# Nanobody substitutions against an archaeal acylphosphatase

The target is the acylphosphatase of a Candidatus Woesearchaeota archaeon.

Target sequence: MITAQIIINGLVQGVSFRYYTKKTALSLGLTGFVKNLKDGSVEIVVRGNKDNINKLINWCKKGSEQAKVENVKIKEINLIEKFNLFEIRY

Starting nanobody, numbered sequentially along the chain: QVQLAESGGGLVQPGGSLRLSCSASGGTFSRFIMGWYRQAPGKQRELVASILPGPDGITNYADSVKGRFTISRDNVEKRVYLEMNNLKPEDTAVYYCNAEDPDGDYWGQGTQVTVSS

Here is the predicted structure of the unmutated complex.
């Protein structure tokens, strides 16, 4: 059980990236959130099984059909916050 | 234009059961991630259950309701349900049906559930 921050750069906003992130994360039983950042990137904070988080990361390298992912930065983090499910934050 | 309508709320004693229903119209129901949120007075709205689109409809539950609540969907009738069993006073809230698709998210008006002796 780990918590990771994933930052995705590229053409990743306005391309349904957050919807498909949520769908993928829920299918893997992961908790956390995905949100658009003001600099045009997408942030994911995700908690769960390491192997399933790696599956989500692999998906992020391609992203949604209209996305053009240029860079994926991953950092394992410690957070006190508990997450009920996986949600889109605004 | 997507519209969601909830029903089935009400007043129930602790330990009781209720079944919430949500009908959806418009949009492409087969693409909706459906969910039930709740908001108690003075608290933030929280997601309590979700069901993914697709034939196997993967479900997820918040820990506070796991084992007591069941979400299900009827893709033919475009409905989603929340069966709530062993209700507790802390389940008292307005319950909202939510749908998300690639283009956005959509909300019902909410239905009140009150658990009180």
């Amino acid at each position: 059980m780990i918590t990771a921050q994933i930052i995705i750069n590229g053409l990743v906003q306005g391309v349904s990236f957050r919807y498909y992130t949520k769908k993928t994360a829920l299918s893997l039983g992961l908790t956390g959130f995905v949100k658009n950042l003001k600099d045009g990137s997408v942030e994911i904070v995700v908690r769960g099984n390491k192997d399933n988080i790696n599956k989500l990361i692999n998906w992020c390298k391609k992203g949604s059909e209209q996305a053009k992912v240029e860079n994926v930065k991953i950092k394992e983090i410690n957070l006190i916050e508990k997450f009920n499910l996986f949600e889109i934050r605004y | 234009q997507v519209q969601l309508a909830e029903s089935g709320g009400g007043l129930v004693q602790p330990g009781g059961s209720l079944r919430l229903s949500c009908s959806a119209s418009g949009g492409t129901f087969s693409r909706f991630i459906m969910g039930w949120y709740r908001q108690a007075p003075g608290k933030q709205r929280e997601l309590v259950a979700s069901i993914l689109p697709g034939p196997d409809g993967i479900t997820n539950y918040a820990d506070s309701v796991k084992g007591r609540f069941t979400i299900s969907r009827d893709n033919v009738e475009k409905r989603v349900y929340l069966e709530m069993n062993n209700l507790k006073p802390e389940d008292t809230a307005v319950y909202y049906c939510n749908a998300e698709d690639p283009d956005g998210d959509y909300w019902g008006q909410g239905t009140q559930v009150t658990v009180s002796s």

All structures and binding outcomes here are computed predictions, and none comes from an experiment.

## Trial 1

Phenylalanine goes in place of Asp101 and aspartate in place of Pro102, both in the nanobody's CDR3. Predicted affinity is far lower than for the starting design, which remains the baseline. Pro102 lies against target Tyr19 and Tyr20 and hydrogen-bonds through its backbone to target Ser16, while Asp101 only grazes Tyr19. The variant has no reliable binding pose. A charge may suit that aromatic patch poorly, but either substitution could be responsible.

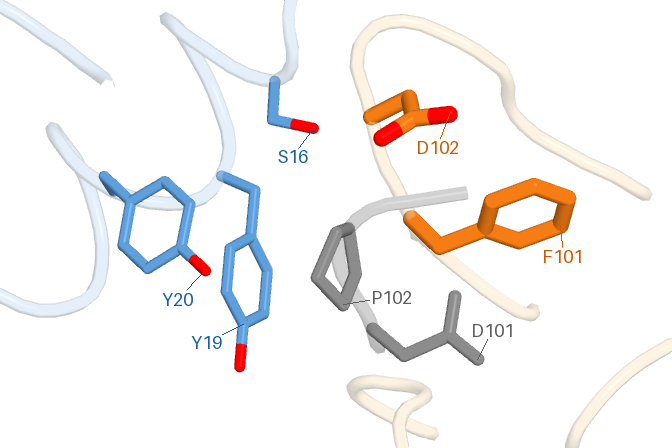
Aspartate in place of Pro102 and phenylalanine in place of Asp101, with old side chains gray, new ones orange, and target Ser16, Tyr19 and Tyr20 blue. Each close-up shows one of several predicted models, with close polar atoms joined by dashes; the text counts only contacts that most of the models share.

## Trial 2

Serine in place of Leu52, in CDR2, makes predicted affinity much lower. The leucine rests on a target helix at Lys23, Leu26 and Ser27, and with serine the nanobody cannot be placed confidently. A small polar side chain probably cannot replace that hydrophobic packing.

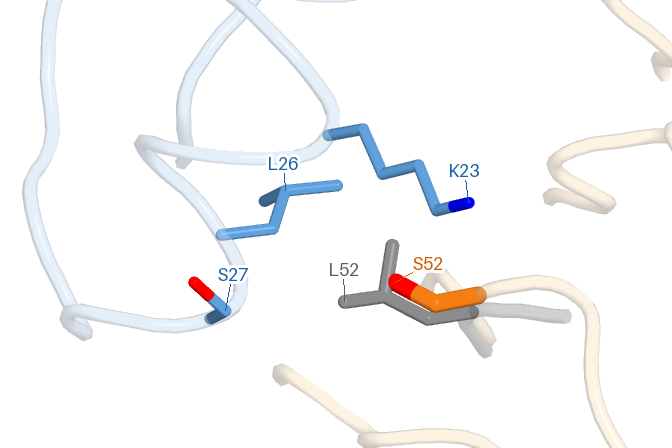
Serine in place of Leu52, beside target Lys23, Leu26 and Ser27.

## Trial 3

This trial puts asparagine in place of both Ser50 (CDR2) and Asp101, and alanine in place of Pro102. Predicted affinity is lower. Alanine still meets target Tyr19 and Tyr20 but loses the backbone hydrogen bond to Ser16, and neither asparagine makes much contact. Among other shifts, the backbone bond from binder Arg31 to target Tyr19 disappears, and one from binder Leu47 to target Asn84 appears. The loop may be looser without proline, though that substitution is not isolated.

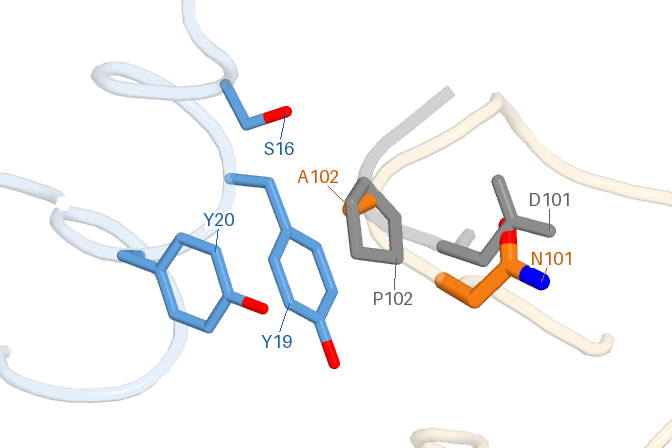
Alanine in place of Pro102 and asparagine in place of Asp101, with target Ser16, Tyr19 and Tyr20.

## Trial 4

With leucine in place of Arg31 (CDR1), asparagine in place of Asp56 (CDR2) and aspartate in place of Glu100 (CDR3), predicted affinity is far lower. In the baseline, Arg31 hydrogen-bonds to target Tyr19 and Tyr20, Glu100 forms a salt bridge with target Lys22, and Asp56 has no lasting contact. The variant's pose is too uncertain to show which change matters.

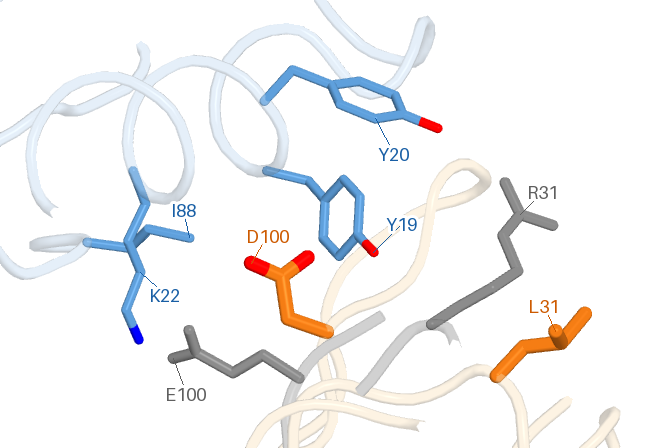
Aspartate in place of Glu100 and leucine in place of Arg31, with target Tyr19, Tyr20, Lys22 and Ile88.

## Trial 5

Aspartate in place of Glu100, now alone, gives higher predicted affinity and becomes the baseline. Both acids lie against target Lys22 and form a salt bridge with it, so the contacts do not explain the gain. Aspartate is a methylene shorter and may give up less freedom on binding. The loss in trial 4 therefore seems to involve its other substitutions.

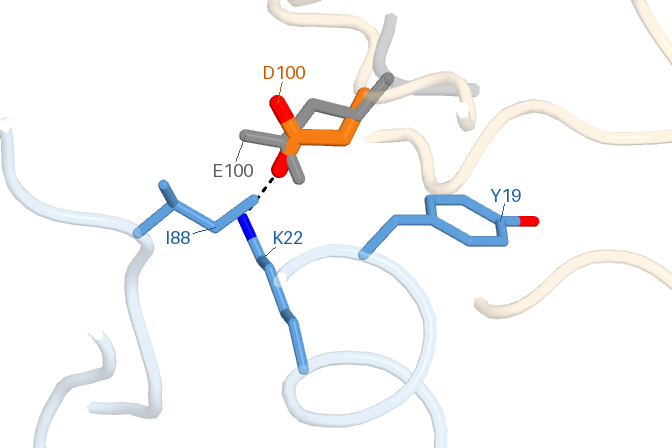
Aspartate in place of Glu100, near target Tyr19, Lys22 and Ile88.

## Trial 6

Predicted affinity is far lower with glutamate in place of Leu52. Leucine's packing on target Lys23, Leu26 and Ser27 gives way to an unresolved pose. Although an acid could in principle pair with Lys23, this result and the serine one suggest that the spot needs nonpolar bulk.

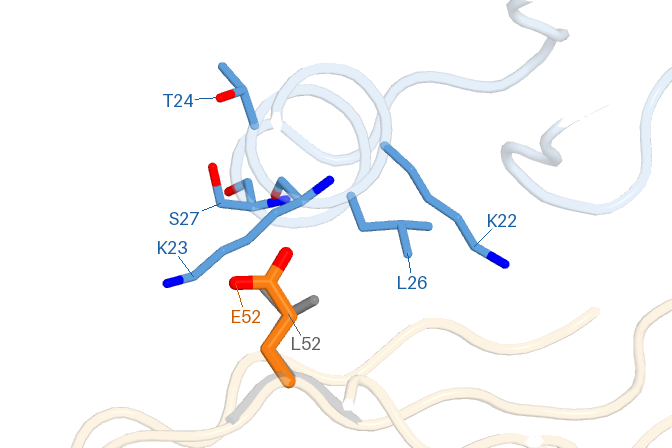
Glutamate in place of Leu52, overlaid on the baseline pose near target Lys23, Leu26 and Ser27.

## Trial 7

Asparagine in place of Ile33 (CDR1), together with threonine in place of Pro53 (CDR2), leaves predicted affinity much lower. Ile33 nestles against target Tyr19, Lys22 and Lys23, whereas Pro53 only brushes Tyr19 and Lys23. No dependable complex emerges. Lost hydrophobic contact at position 33 is a plausible cause, as is a more flexible CDR2.

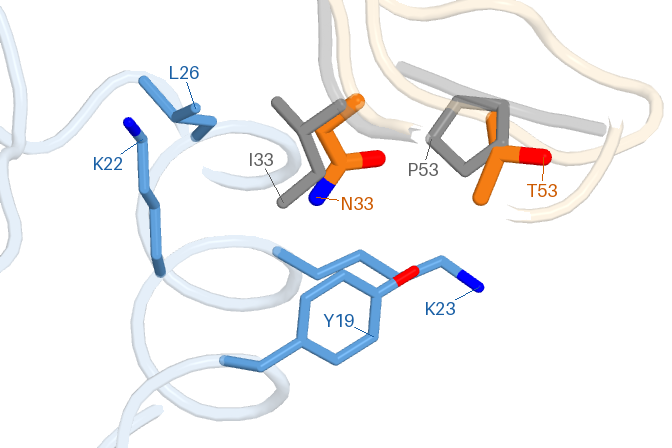
Asparagine in place of Ile33 and threonine in place of Pro53, overlaid on the baseline pose with target Tyr19, Lys22, Lys23 and Leu26.

## Trial 8

Leucine goes in place of Arg31 and glutamate in place of Asp100, and predicted affinity comes out lower. Leucine keeps the hydrogen bond to target Tyr19, which needs only the backbone, and glutamate keeps the salt bridge to target Lys22. Undoing trial 5 may account for the decline, so leucine's own effect is unclear.

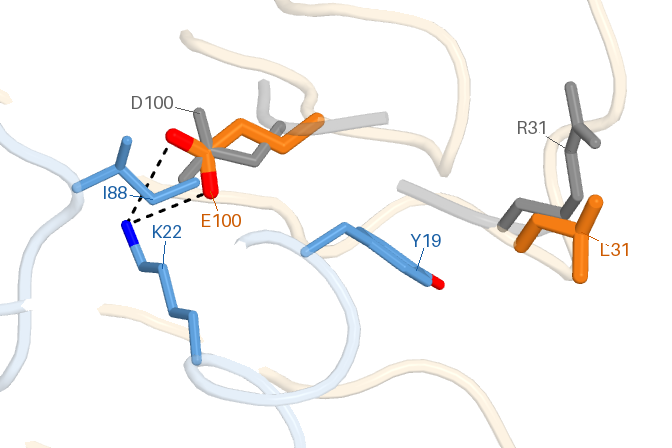
Glutamate in place of Asp100 and leucine in place of Arg31, with target Tyr19, Lys22 and Ile88.

## Trial 9

Leucine in place of Ile33 results in far lower predicted affinity. Isoleucine fits against target Tyr19, Lys22 and Lys23, yet its isomer yields no trustworthy pose. Since the two differ mainly in where they branch, this site appears to select for shape as well as hydrophobicity.

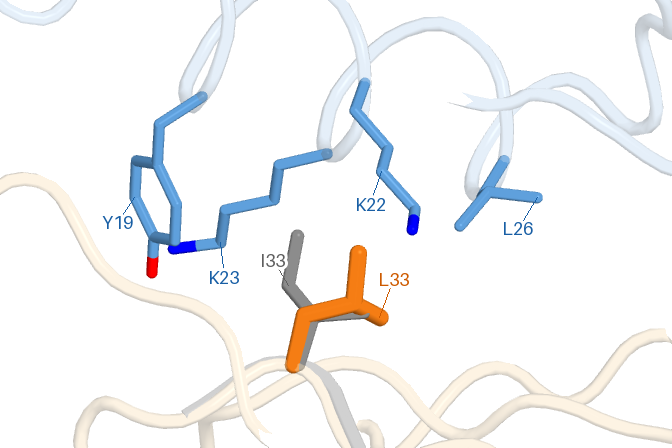
Leucine in place of Ile33, superimposed on the baseline pose with target Tyr19, Lys22, Lys23 and Leu26.

## Trial 10

The substitutions are serine in place of Asp100 and phenylalanine in place of Pro102. Predicted affinity is much lower. In the baseline, Asp100 pairs with target Lys22 and Pro102 meets target Ser16 and Tyr19; the variant has no settled placement. Serine cannot form a salt bridge and phenylalanine may crowd the site, but their effects cannot be separated.

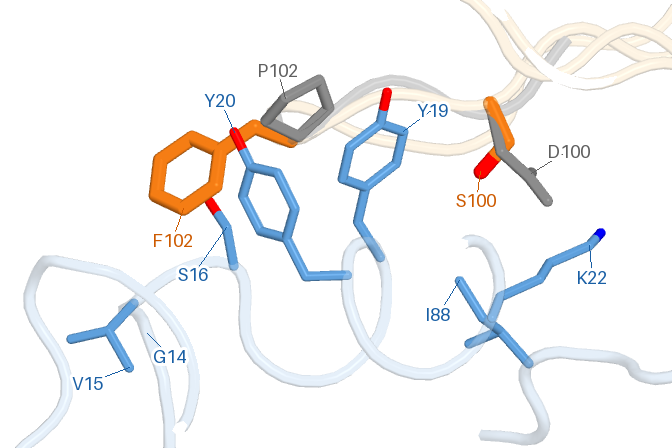
Phenylalanine in place of Pro102 and serine in place of Asp100, overlaid on the baseline pose near target Ser16, Tyr19, Tyr20 and Lys22.

## Trial 11

Threonine in place of Ile58, in CDR2, leaves predicted affinity essentially unchanged, and the baseline keeps isoleucine. Packing against target Ser27 is replaced by a glancing contact with target Leu26. Meanwhile binder Asp56 gains a hydrogen bond to Ser27, which may compensate.

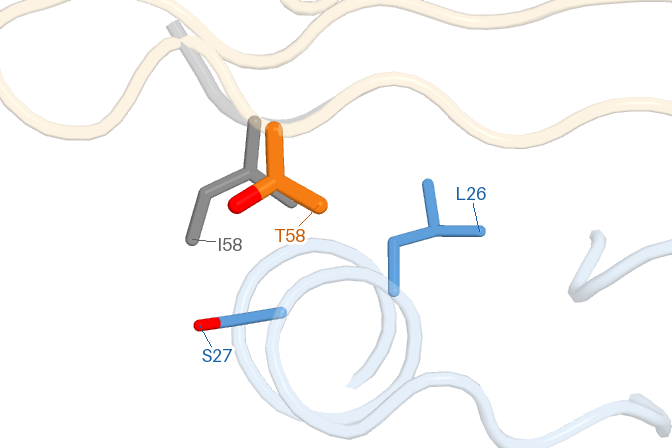
Threonine in place of Ile58, beside target Leu26 and Ser27.

## Trial 12

With glutamine in place of Asp101, predicted affinity is far lower. Both residues merely skim target Tyr19, so direct contacts offer no explanation. The aspartate's charge or short length may help shape CDR3 between its contacting neighbours, Asp100 and Pro102.

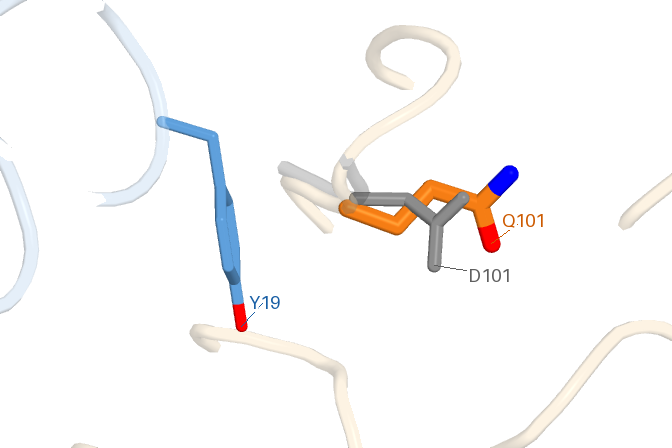
Glutamine in place of Asp101, near target Tyr19.

## Trial 13

Glycine in place of Leu52 is combined with tyrosine in place of Asp101, and predicted affinity is much lower. Glycine removes the side chain that covers target Lys23, Leu26 and Ser27, while Asp101 has only a marginal contact with target Tyr19 to lose. The resulting pose is unreliable. Each position has proved sensitive alone, so both may contribute.

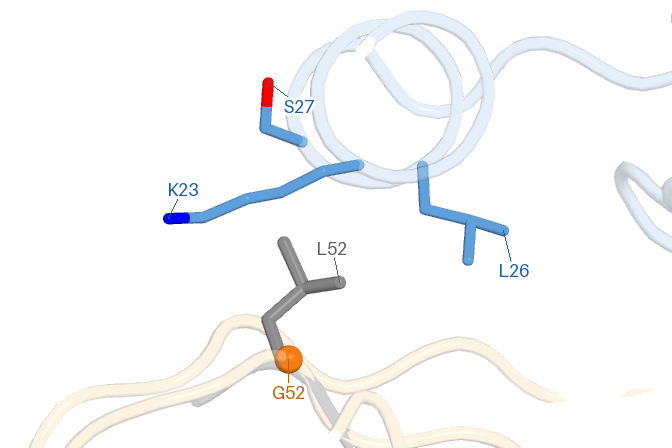
Glycine in place of Leu52, superimposed on the baseline pose with target Lys23, Leu26 and Ser27.

## Trial 14

Methionine in place of Pro102 sends predicted affinity far lower. Proline supplies a backbone hydrogen bond to target Ser16 and sits against Tyr19, whereas methionine gives no convincing pose. Alanine's milder result in trial 3, albeit alongside other substitutions, suggests that compactness matters here, perhaps along with proline's rigidity.

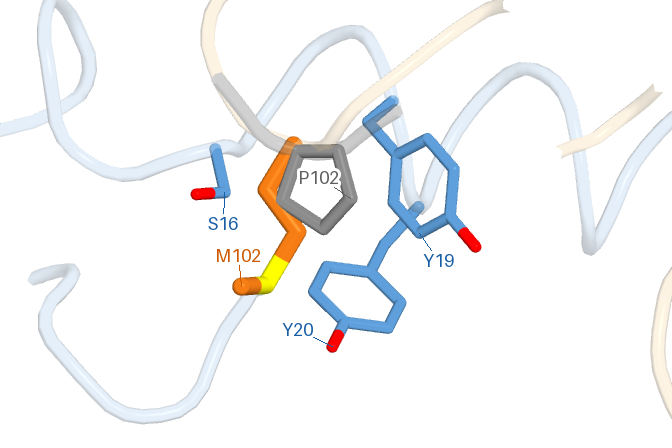
Methionine in place of Pro102, with target Ser16, Tyr19 and Tyr20.

## Trial 15

Predicted affinity is lower with alanine in place of Ile58. Isoleucine reaches target Ser27, but alanine makes no consistent contact. Given that threonine is tolerated, the position seems to need some bulk, possibly beta-branched, more than strict hydrophobicity.

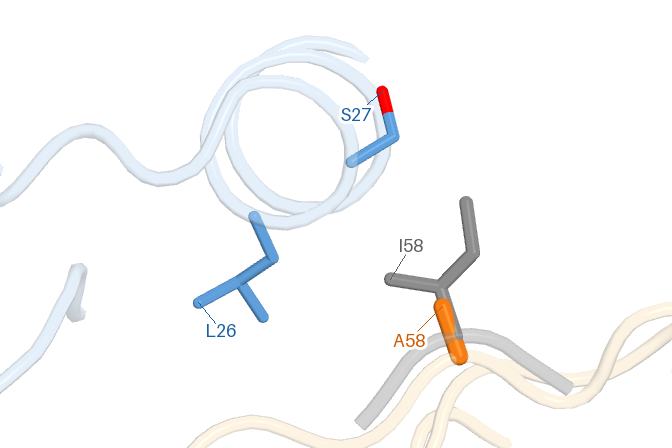
Alanine in place of Ile58, near target Leu26 and Ser27.

## Trial 16

Aspartate goes in place of Thr28 (CDR1) and tyrosine in place of Asp103 (CDR3). Predicted affinity is higher, and both enter the baseline. Neither position steadily touches the target before or after, and binder Asp100 loses its packing on target Lys22 while retaining the salt bridge. The contacts leave the gain unexplained; an indirect effect on loop shape or charge distribution is possible.

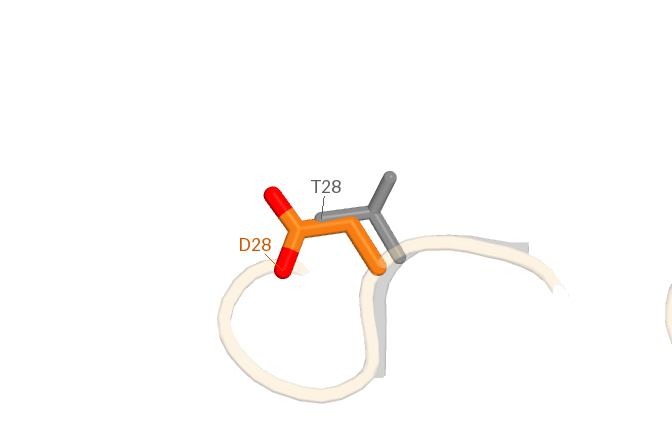
Aspartate in place of Thr28, with no target residue near enough to show.

## Trial 17

Valine in place of Ser50, tyrosine in place of Asp101 and valine in place of Pro102 together give far lower predicted affinity. Ser50 only brushes target Leu26 and Leu85, and Asp101 target Tyr19, while Pro102 engages Ser16 and Tyr19. The variant cannot be positioned with confidence. Trials 12 and 14 make the CDR3 changes likely causes, leaving the effect of Val50 unknown.

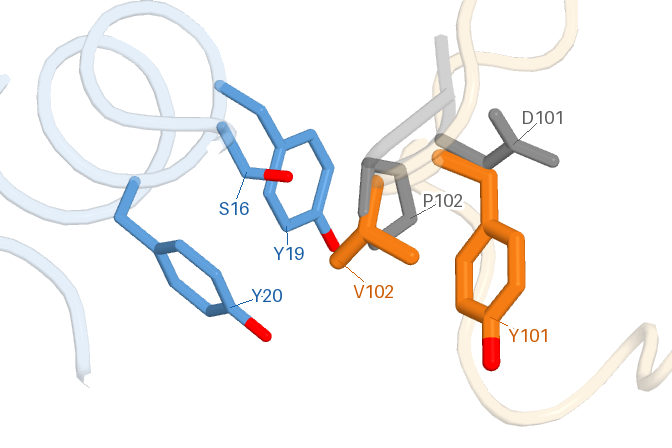
Valine in place of Pro102 and tyrosine in place of Asp101, with target Ser16, Tyr19 and Tyr20.

## Trial 18

This trial puts lysine in place of Arg31, threonine in place of Ser50 and histidine in place of Asn98 (CDR3). Predicted affinity is higher, and all three are kept. Thr50 packs against target Leu26, which serine only grazes, plausibly through its added methyl group. Lys31 retains the backbone hydrogen bond to target Tyr19 but lacks arginine's bond to Tyr20, and position 98 still scarcely reaches target Lys22. Elsewhere, binder Tyr37 gains contact with target Glu87, and binder Asp105 loses its hydrogen bond to target Tyr90. The added packing may explain the gain, but no single substitution can be credited.

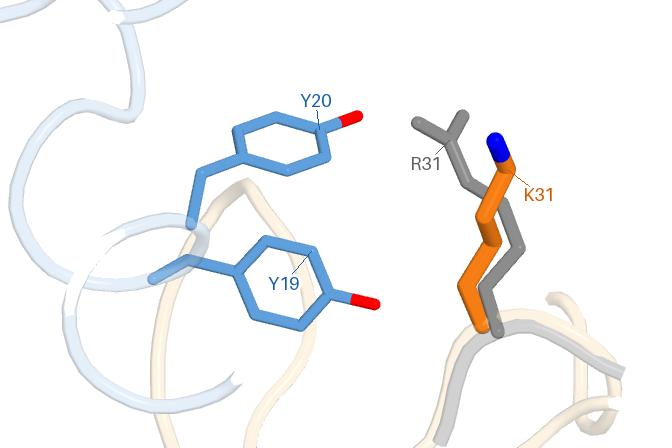
Lysine in place of Arg31, beside target Tyr19 and Tyr20.

## The final design and what the target favors

The best design is that of trial 18: QVQLAESGGGLVQPGGSLRLSCSASGGDFSKFIMGWYRQAPGKQRELVATILPGPDGITNYADSVKGRFTISRDNVEKRVYLEMNNLKPEDTAVYYCHADDPYGDYWGQGTQVTVSS

It differs from the start by carrying Asp28, Lys31, Thr50, His98, Asp100 and Tyr103. Its predicted affinity is far higher than the starting design's, and its interface is modelled with confidence.

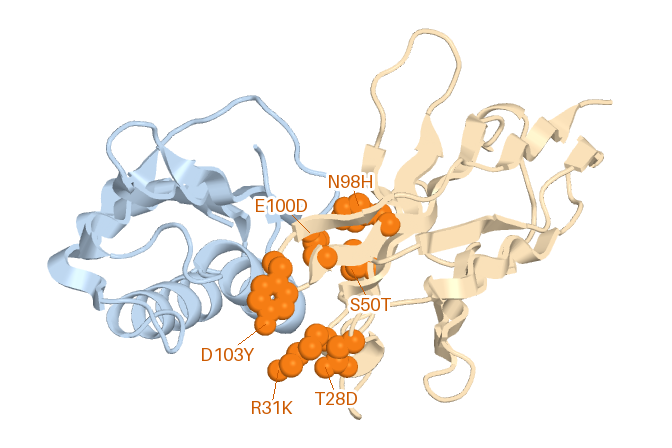
The final complex, with the target pale blue, the nanobody pale orange and the side chains that differ from the start as orange spheres.

The predictions favor a binder that covers the target helix from Tyr19 to Ser27 with closely fitting side chains: isoleucine at 33, leucine at 52, and isoleucine or threonine at 58. Threonine at 50 adds contact with target Leu26, though it is tested only in combination. In CDR3 they favor aspartate over glutamate at 100 to pair with target Lys22, aspartate at 101 despite its slight contact, and proline at 102 against target Ser16 and Tyr19. Position 31 bonds to Tyr19 through its backbone and accepts lysine.

The nanobody's framework, untouched in these trials, carries much of the remaining modelled interface. Its Tyr37, Glu46, Leu47, Asn60 and Ala62 provide hydrogen bonds and packing across target Leu26, Asn84, Leu85 and Glu87.

The predictions disfavor small or charged residues at 52, altered branching at 33, trimming 58 to alanine, replacing Asp101 and putting larger side chains at 102.